# Antibody Fv design against ribonuclease P protein

The target was the ribonuclease P protein component from Thermacetogenium phaeum.

Target sequence: MLRKELRLRKNADFKNVYENGRSVAGRYVSIYYIKRGDQKGTRIGIVAGKKVGGAVTRNRVKRVLREILSHYQDLLCEEHDIVVVARKRLLTAEFHKISADVGNILKGCGLLKGM

Starting Fv, numbered sequentially along each chain: VH: EVQLVQSGAEVKKPGASVKVSCKASGYISEFSFTYWVRQAPGQGLEWIGEIFELEGETNFNEKFKSRATLTVDTSTSTAYLELSSLRSEDTAVYYCARLYRQTYWGQGTLVTVSS VL: DIQMTQSPSSLSASVGDRVTITCKASQNVSFYLAWFQQKPGKAPKGLIRSASILNSGVPSRFSGSGSGTDFTLTISSLQPEDFATYYCQQYYDDPLTFGQGTKVEIK

Predicted starting complex, target first:
């Protein structure tokens, strides 16, 4: 389970990532990120837009992504805000493929410790 | 190169409702926030609320929460503010603003509430 | 609600002067502060976001600084087109709130 203190919550923080950060599109997710440089831990936000489906579907998608990201939460480089956005294509994907997509992006962006 | 064009001025009686439209031209990121702000004659700026286009999630100034509705029609790139139970103190210029890399503002819509 | 207090309420200055406007938040807003310019009869125009980041198309004579509770907008060399009212706005917490405005008049 992704720890609550690691969750990005404020709209202001999401706006900062979208407006000032970098983005990488994967097959099933897009990841936005910015380094804060404040020597504090990394925070993670999860977004599922209306294109993904109704409220029940969006909540299920967010739960899947929280599960995947919980495996990375102690491996992330510090001082970042990261927003993971579900793509519509995620709906037809197996869990392992979504998990690989997330991991590949995190690694490619240099967001994993020891890269 | 984003332009926001709002609907025309309105004159309303107390107790009525008004619906102000805000149509965007040019590219609009699905990650944009649409703000609604008003300015009473000779006064400063007051935030009414916002809508995140990707999820349709809204946040309101508590002052307006019971009377305001924010919507977006993505097919026409048009945002709407509906304000009900109008009073004379609701007389103001109503602005839409869209946050996309920077903030773009509509030209404003004067709403006059008088008996 | 986070209250935003600007100083001064108004000022007069000559073309070429350095103008400084301050904005104080009632609570820590980190760097989530924006500055807007509004000319009479016109919509506001965004100048600065994140306390110090200049918006695209804004002249370099505008700069912002500060974090936490104390913020400053500086116009290094005032121009005739800078006659306007300036507002700060915090976007740290809901409701988003504006300062009361600072009217800049050109002598």
């Amino acid at each position: 389970m992704l720890r609550k203190e690691l969750r990005l919550r404020k709209n202001a923080d999401f706006k900062n990532v979208y407006e000032n950060g970098r983005s990488v599109a994967g097959r099933y997710v897009s990841i936005y990120y910015i380094k804060r440089g404040d020597q504090k831990g990394t925070r993670i936000g999860i977004v599922a837009g209306k294109k993904v489906g109704g409220a029940v579907t969006r909540n299920r998608v967010k739960r899947v992504l929280r599960e995947i990201l919980s495996h990375y939460q102690d491996l992330l480089c510090e001082e970042h805000d990261i927003v993971v956005v579900a793509r519509k294509r995620l709906l037809t994907a197996e869990f392992h493929k979504i998990s690989a997509d997330v991991g590949n992006i995190l690694k490619g962006c240099g967001l994993l410790k020891g890269m | 190169e984003v332009q926001l064009v709002q609907s025309g001025a309105e004159v309303k009686k107390p107790g009525a409702s008004v619906k102000v439209s805000c149509k965007a031209s040019g590219y609009i990121s699905e990650f944009s926030f649409t703000y609604w702000v008003r300015q009473a004659p000779g006064q400063g700026l007051e935030w009414i609320g916002e809508i995140f286009e990707l999820e349709g999630e809204t946040n309101f100034n508590e002052k307006f929460k019971s009377r305001a509705t924010l919507t977006v029609d993505t097919s026409t790139s048009t945002a709407y503010l509906e304000l009900s139970s109008l009073r004379s103190e609701d007389t103001a210029v109503y602005y839409c603003a869209r946050l996309y890399r920077q903030t773009y503002w509509g030209q404003g819509t004067l709403v006059t509430v008088s008996s | 609600d986070i209250q935003m207090t600007q100083s001064p309420s108004s000022l007069s200055a000559s073309v070429g002067d350095r103008v400084t406007i301050t904005c104080k938040a009632s609570q820590n807003v980190s760097f989530y502060l924006a500055w807007f310019q509004q000319k009479p009869g016109k919509a506001p125009k965004g100048l600065i976001r994140s306390a110090s980041i200049l918006n695209s198309g804004v002249p370099s004579r505008f700069s912002g600084s500060g974090s936490g509770t104390d913020f400053t907008l500086t116009i290094s060399s005032l121009q005739p087109e800078d006659f306007a009212t300036y507002y700060c706005q915090q976007y740290y917490d809901d409701p988003l709130t504006f300062g009361q405005g600072t009217k800049v008049e050109i002598k």

Every structure and binding outcome described here was computed, not measured.

Trial 1. Binding to the target was modelled for VH Tyr100 to Phe, and the result was rough parity with the starting design, which remained the incumbent. Neither ring made a lasting contact with the target from this CDR-H3 position, so the tyrosine hydroxyl had probably contributed little.

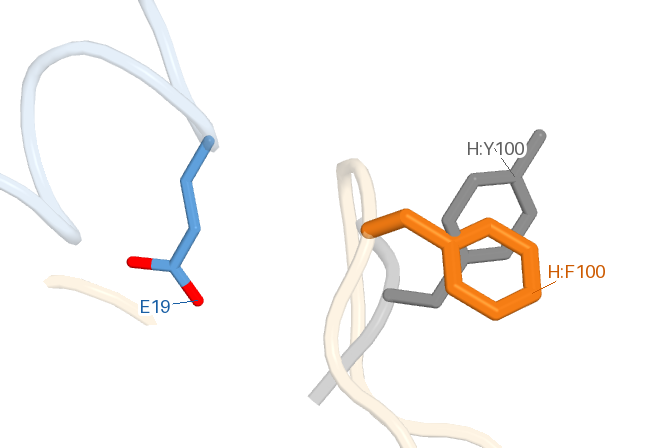
VH Tyr100 to Phe, with the old side chain in gray, the new one in orange and target Glu19 in blue. Each close-up shows one of several predicted models, with close polar atoms joined by dashes; the text goes by what most predictions agree on, which may be fewer bonds.

Trial 2. In silico, VH Glu50 to Tyr lowered affinity sharply. The CDR-H2 glutamate had formed a hydrogen bond with target Asn11 and a salt bridge with target Lys15. A bulky, neutral ring cannot supply that charge pairing, which may have been part of the cost. The variant could not be placed reliably on the target, so its contacts were unknown.

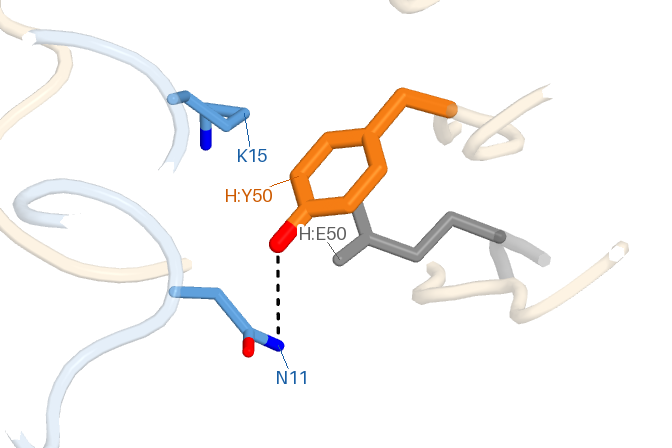
VH Glu50 to Tyr, with target Asn11 and Lys15.

Trial 3. As a result of VH Glu55 to Ser, predicted affinity fell. This CDR-H2 glutamate had lain against target Val47, hydrogen-bonded to the backbone of target Ala48 and formed a salt bridge with target Lys62. Serine only grazed target Ala48, Gly49 and Lys50, apparently lacking the length and charge to take over.

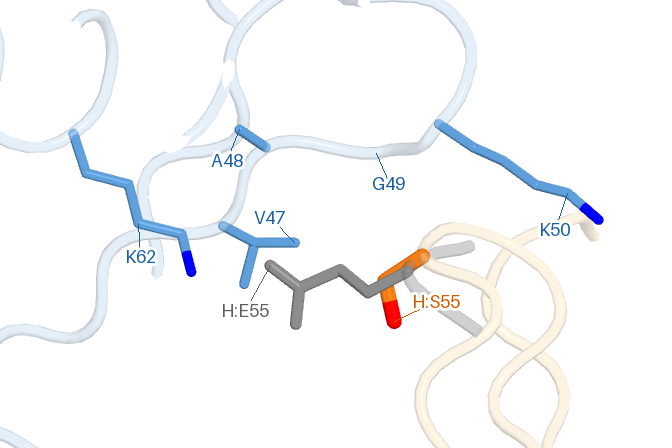
VH Glu55 to Ser, with target Val47 through Lys50 and Lys62.

Trial 4. Introduced into the incumbent, VH Gly56 to Lys produced a large loss in predicted binding. The CDR-H2 glycine had just brushed target Lys50, and the variant gave no trustworthy binding pose to explain the loss. Repulsion between the lysines was one possibility, and a need for glycine's backbone flexibility was another.

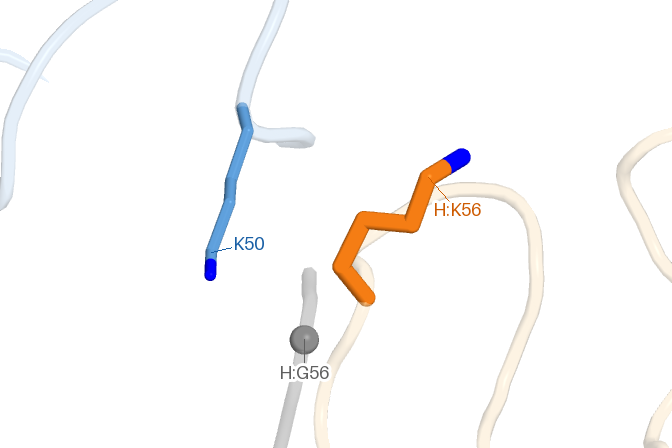
VH Gly56 to Lys, with target Lys50.

Trial 5. Due to VH Tyr100 to Asn, the modelled interaction was reinforced, and the variant became the incumbent. Where tyrosine had found no regular partner, the smaller amide hydrogen-bonded to target Tyr18. VH Ser29 also gained packing and a hydrogen bond with that tyrosine, and VH Glu30 gained a hydrogen bond to target Tyr32. In exchange, VH Phe31 left target Val85 and VH Phe52 left target Tyr18. The new polar contacts plausibly outweighed the lost packing.

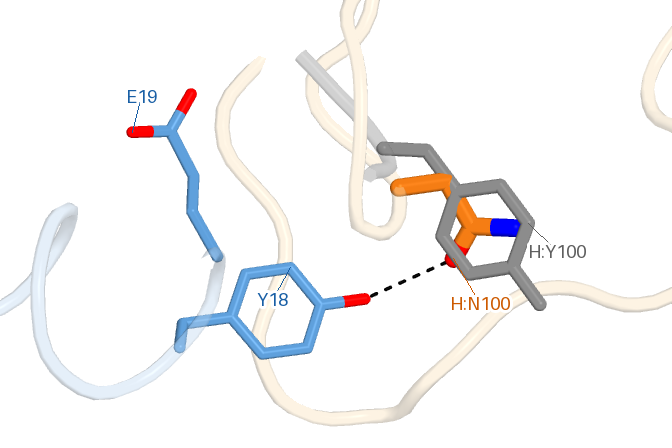
VH Tyr100 to Asn, with target Tyr18 and Glu19.

Trial 6. Binding was computed for VL Ser50 to Asn, and the result was a loss relative to the incumbent. The hydrogen bond from this CDR-L2 position moved from target Asn20 to target Asn16. Elsewhere, VH Ser29 lost its hydrogen bond to target Tyr18, VL Arg49 came off target Glu19, and VH Phe31 traded target Phe14 for target Val85. These wider changes may have mattered more than the switch of partner.

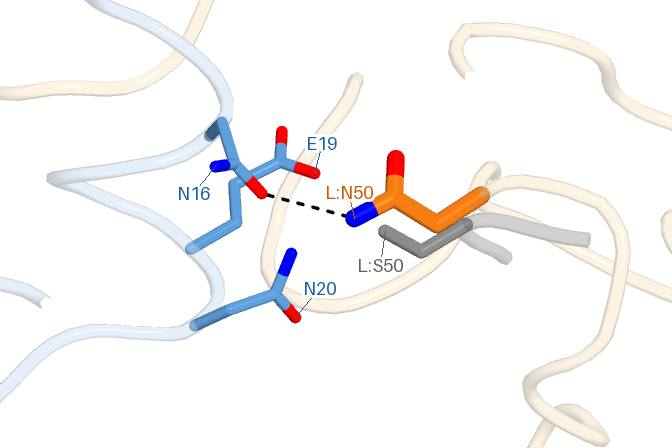
VL Ser50 to Asn, with target Asn16, Glu19 and Asn20.

Trial 7. In silico, VH Glu55 to Asp lowered affinity for the target. Aspartate kept the charge but only skimmed target Gly49 and Lys50. It gave up the packing against target Val47 and Ala48, the hydrogen bond to the latter's backbone and the salt bridge with target Lys62. VH Glu30 also lost its bond to target Tyr32. Together with the serine result, this suggested that the position needed glutamate's reach and that charge alone was insufficient.

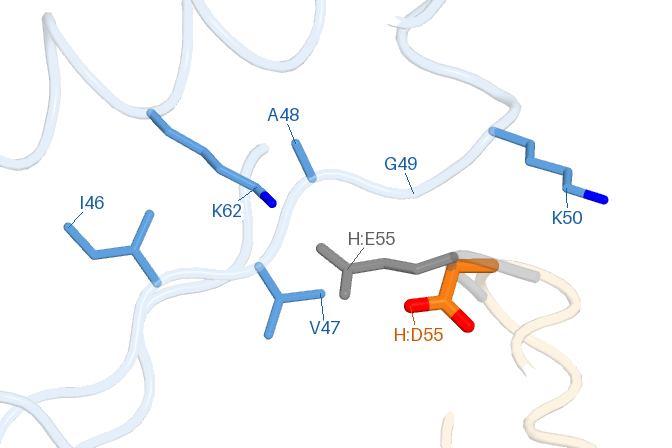
VH Glu55 to Asp, with target Ile46 through Lys50 and Lys62.

Trial 8. As a result of VH Arg101 to Gln, computed affinity declined. The CDR-H3 arginine had hydrogen-bonded to the backbone of target Tyr18 and Gly21, whereas glutamine made only glancing contact with target Tyr18 and Glu19. VH Glu30 also lost its bond to target Tyr32, and VH Glu55 its packing against target Ala48. Arginine's length and spread of hydrogen-bond donors probably suited the backbone carbonyls better.

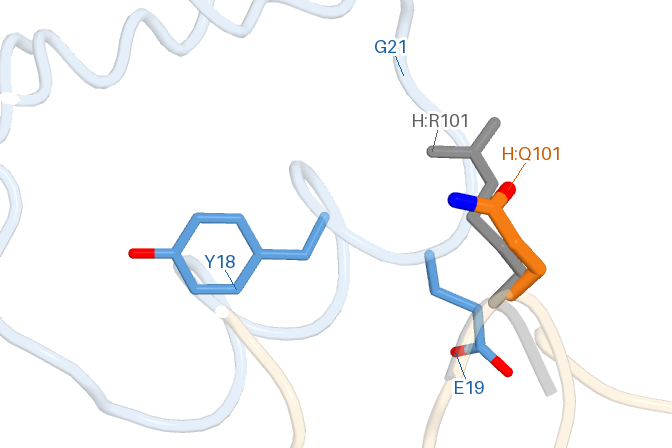
VH Arg101 to Gln, with target Tyr18, Glu19 and Gly21.

Trial 9. Introduced into the incumbent, VH Phe33 to Trp produced a gain in predicted binding, and the swap was carried forward alongside VH Asn100. In the preceding incumbent, this CDR-H1 phenylalanine had rested on target Lys15 alone, while tryptophan spanned target Phe14, Lys15 and Tyr18. The broader ring covered more of the helix face, which seemingly more than repaid the loss of contact between VH Phe31 and target Phe14.

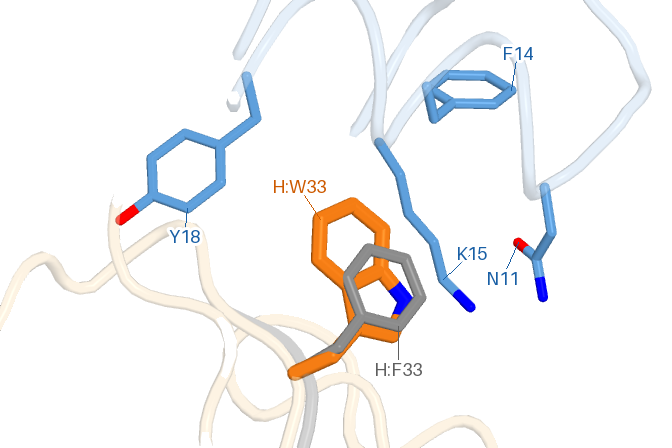
VH Phe33 to Trp, with target Asn11, Phe14, Lys15 and Tyr18.

Trial 10. Binding was modelled for VL Tyr91 to Arg, and it came out weaker than the incumbent's. A hydrogen bond from this CDR-L3 position to target Glu19 became a salt bridge. However, target Tyr18 lost its packing and hydrogen bond with VH Ser29, as well as its bond to the backbone of VH Phe31. The new charge pair was apparently worth less than the CDR-H1 contacts that disappeared.

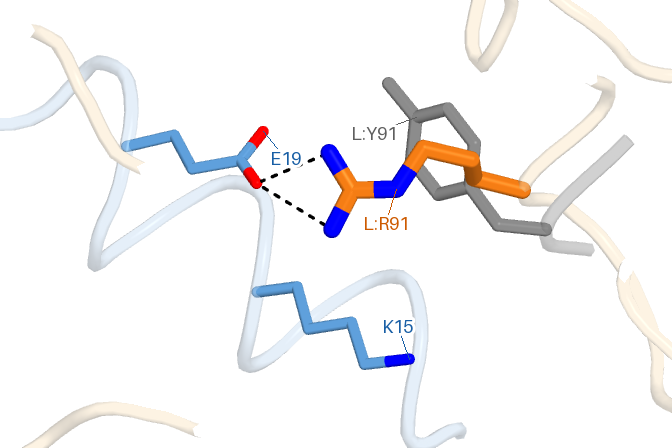
VL Tyr91 to Arg, with target Lys15 and Glu19.

Trial 11. In silico, VL Tyr92 to Asn left affinity about the same, and the swap was not kept. The CDR-L3 tyrosine had leaned on target Lys10 and hydrogen-bonded to it through its own backbone. Asparagine also hydrogen-bonded to that lysine, but the packing and the salt bridge from VL Asp93 were lost. Target Lys10 thus seemed to tolerate different arrangements of partners.

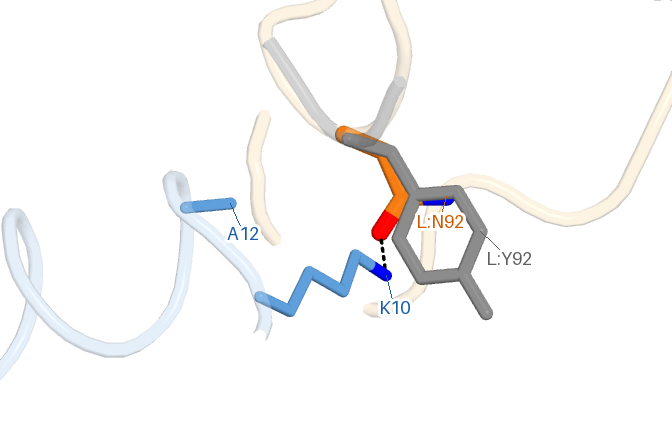
VL Tyr92 to Asn, with target Lys10 and Ala12.

Trial 12. With VL Ser50 to Tyr, predicted affinity was neither clearly gained nor lost, and the incumbent stood. Serine's hydrogen bond to target Asn20 gave way to ring packing against target Asn16, which in turn lost its contact with VL Phe31. The exchange looked roughly even, suggesting that the serine's bond was replaceable.

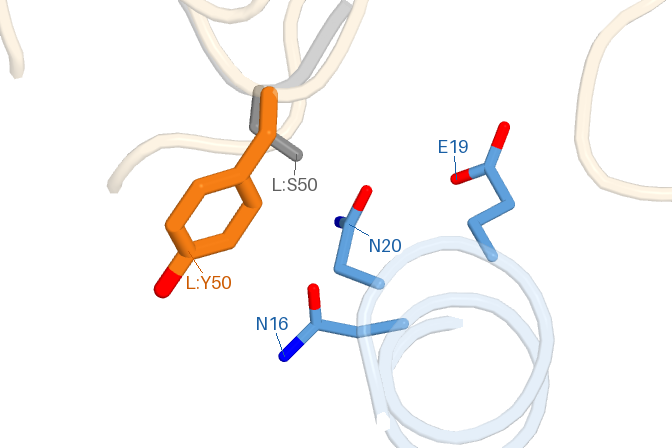
VL Ser50 to Tyr, with target Asn16, Glu19 and Asn20.

Trial 13. Introduced into the incumbent, VH Ser29 to Leu produced a loss in computed binding. Both residues sat against target Tyr18 from CDR-H1, but only serine hydrogen-bonded to it. With no contact changes elsewhere, the missing hydroxyl was the likeliest cause.

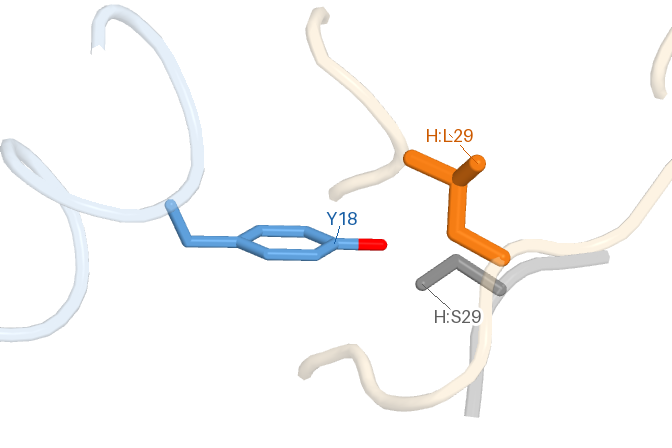
VH Ser29 to Leu, with target Tyr18.

Trial 14. Due to VL Arg49 to Leu, the modelled interaction was severely undermined. This framework arginine had lain along target Glu19 and hydrogen-bonded to target Asn20. Leucine scarcely reached the latter, and the Fv shifted on the target. VH Trp33 and VH Tyr35 picked up contacts with target Glu19, while target Tyr18 lost its contacts with VH Ser29 and its bond to the VH Phe31 backbone. The long, positive side chain probably helped set the orientation of the whole Fv.

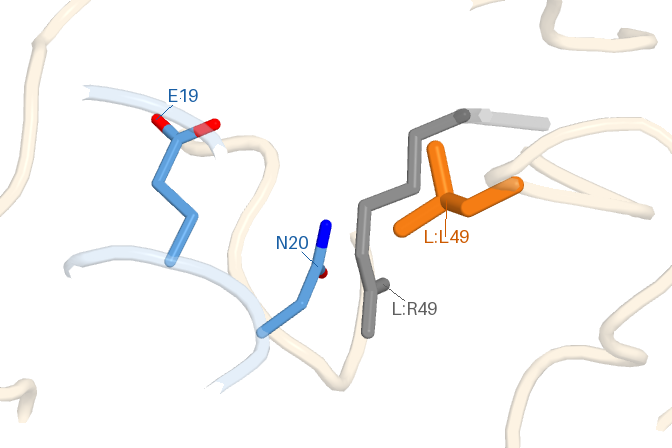
VL Arg49 to Leu, with target Glu19 and Asn20.

Trial 15. Binding was computed again for VH Glu50 to Tyr, now alongside VH Trp33 and VH Asn100, and the result was a loss relative to the incumbent. Tyrosine kept a hydrogen bond to target Asn11 but could not replace the salt bridge with target Lys15. The penalty was milder than in trial 2, though both results pointed to a need for negative charge here.

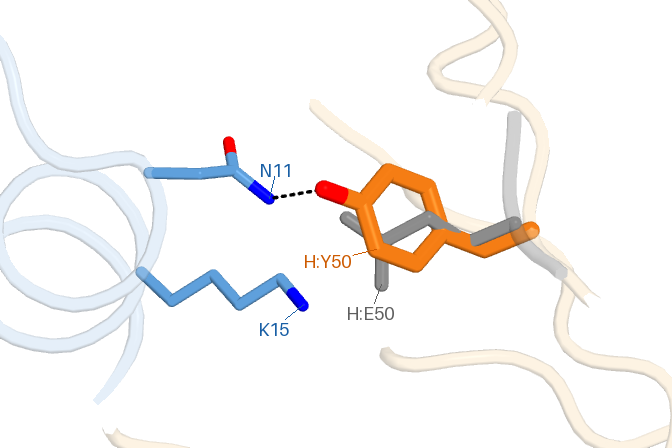
VH Glu50 to Tyr, shown with target Asn11 and Lys15.

The best design combined VH Phe33 to Trp with VH Tyr100 to Asn. It was predicted to bind far better than the starting Fv, although confidence in its modelled interface was only moderate.

Final sequence: VH: EVQLVQSGAEVKKPGASVKVSCKASGYISEFSWTYWVRQAPGQGLEWIGEIFELEGETNFNEKFKSRATLTVDTSTSTAYLELSSLRSEDTAVYYCARLNRQTYWGQGTLVTVSS VL: DIQMTQSPSSLSASVGDRVTITCKASQNVSFYLAWFQQKPGKAPKGLIRSASILNSGVPSRFSGSGSGTDFTLTISSLQPEDFATYYCQQYYDDPLTFGQGTKVEIK

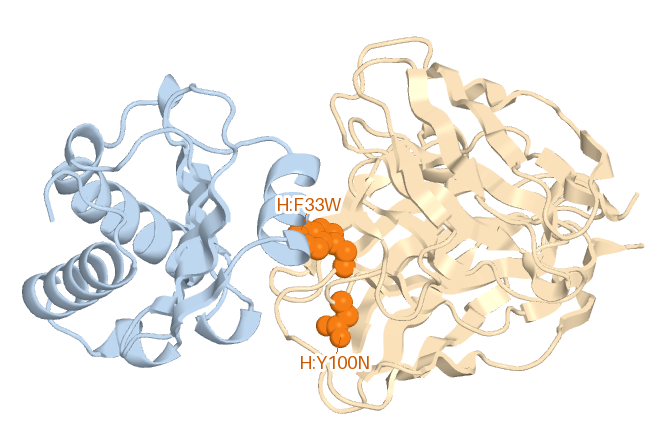
The final complex, with the target in pale blue, the Fv in pale orange and the changed side chains, VH Trp33 and VH Asn100, as orange spheres.

Overall, the predictions favored a binder that covered the target helix from Asn11 to Asn20, especially around target Tyr18. That meant a broad aromatic ring at VH Trp33, small hydrogen-bonding side chains at VH Ser29 and VH Asn100, and a long donor reaching the target backbone at VH Arg101. They also favored acids opposite target Lys15 and Lys62, supplied respectively by VH Glu50 and VH Glu55, and a long basic side chain at VL Arg49 beside target Glu19 and Asn20. Tyrosine at VL position 50 and asparagine at VL position 92 were tolerated without benefit. The predictions argued against removing either acid, shortening VH Glu55, VH Arg101 or VL Arg49, or replacing VH Gly56 with lysine. They also disfavored swaps such as VL Ser50 to Asn and VL Tyr91 to Arg, which made a new local contact while loosening the hold on target Tyr18.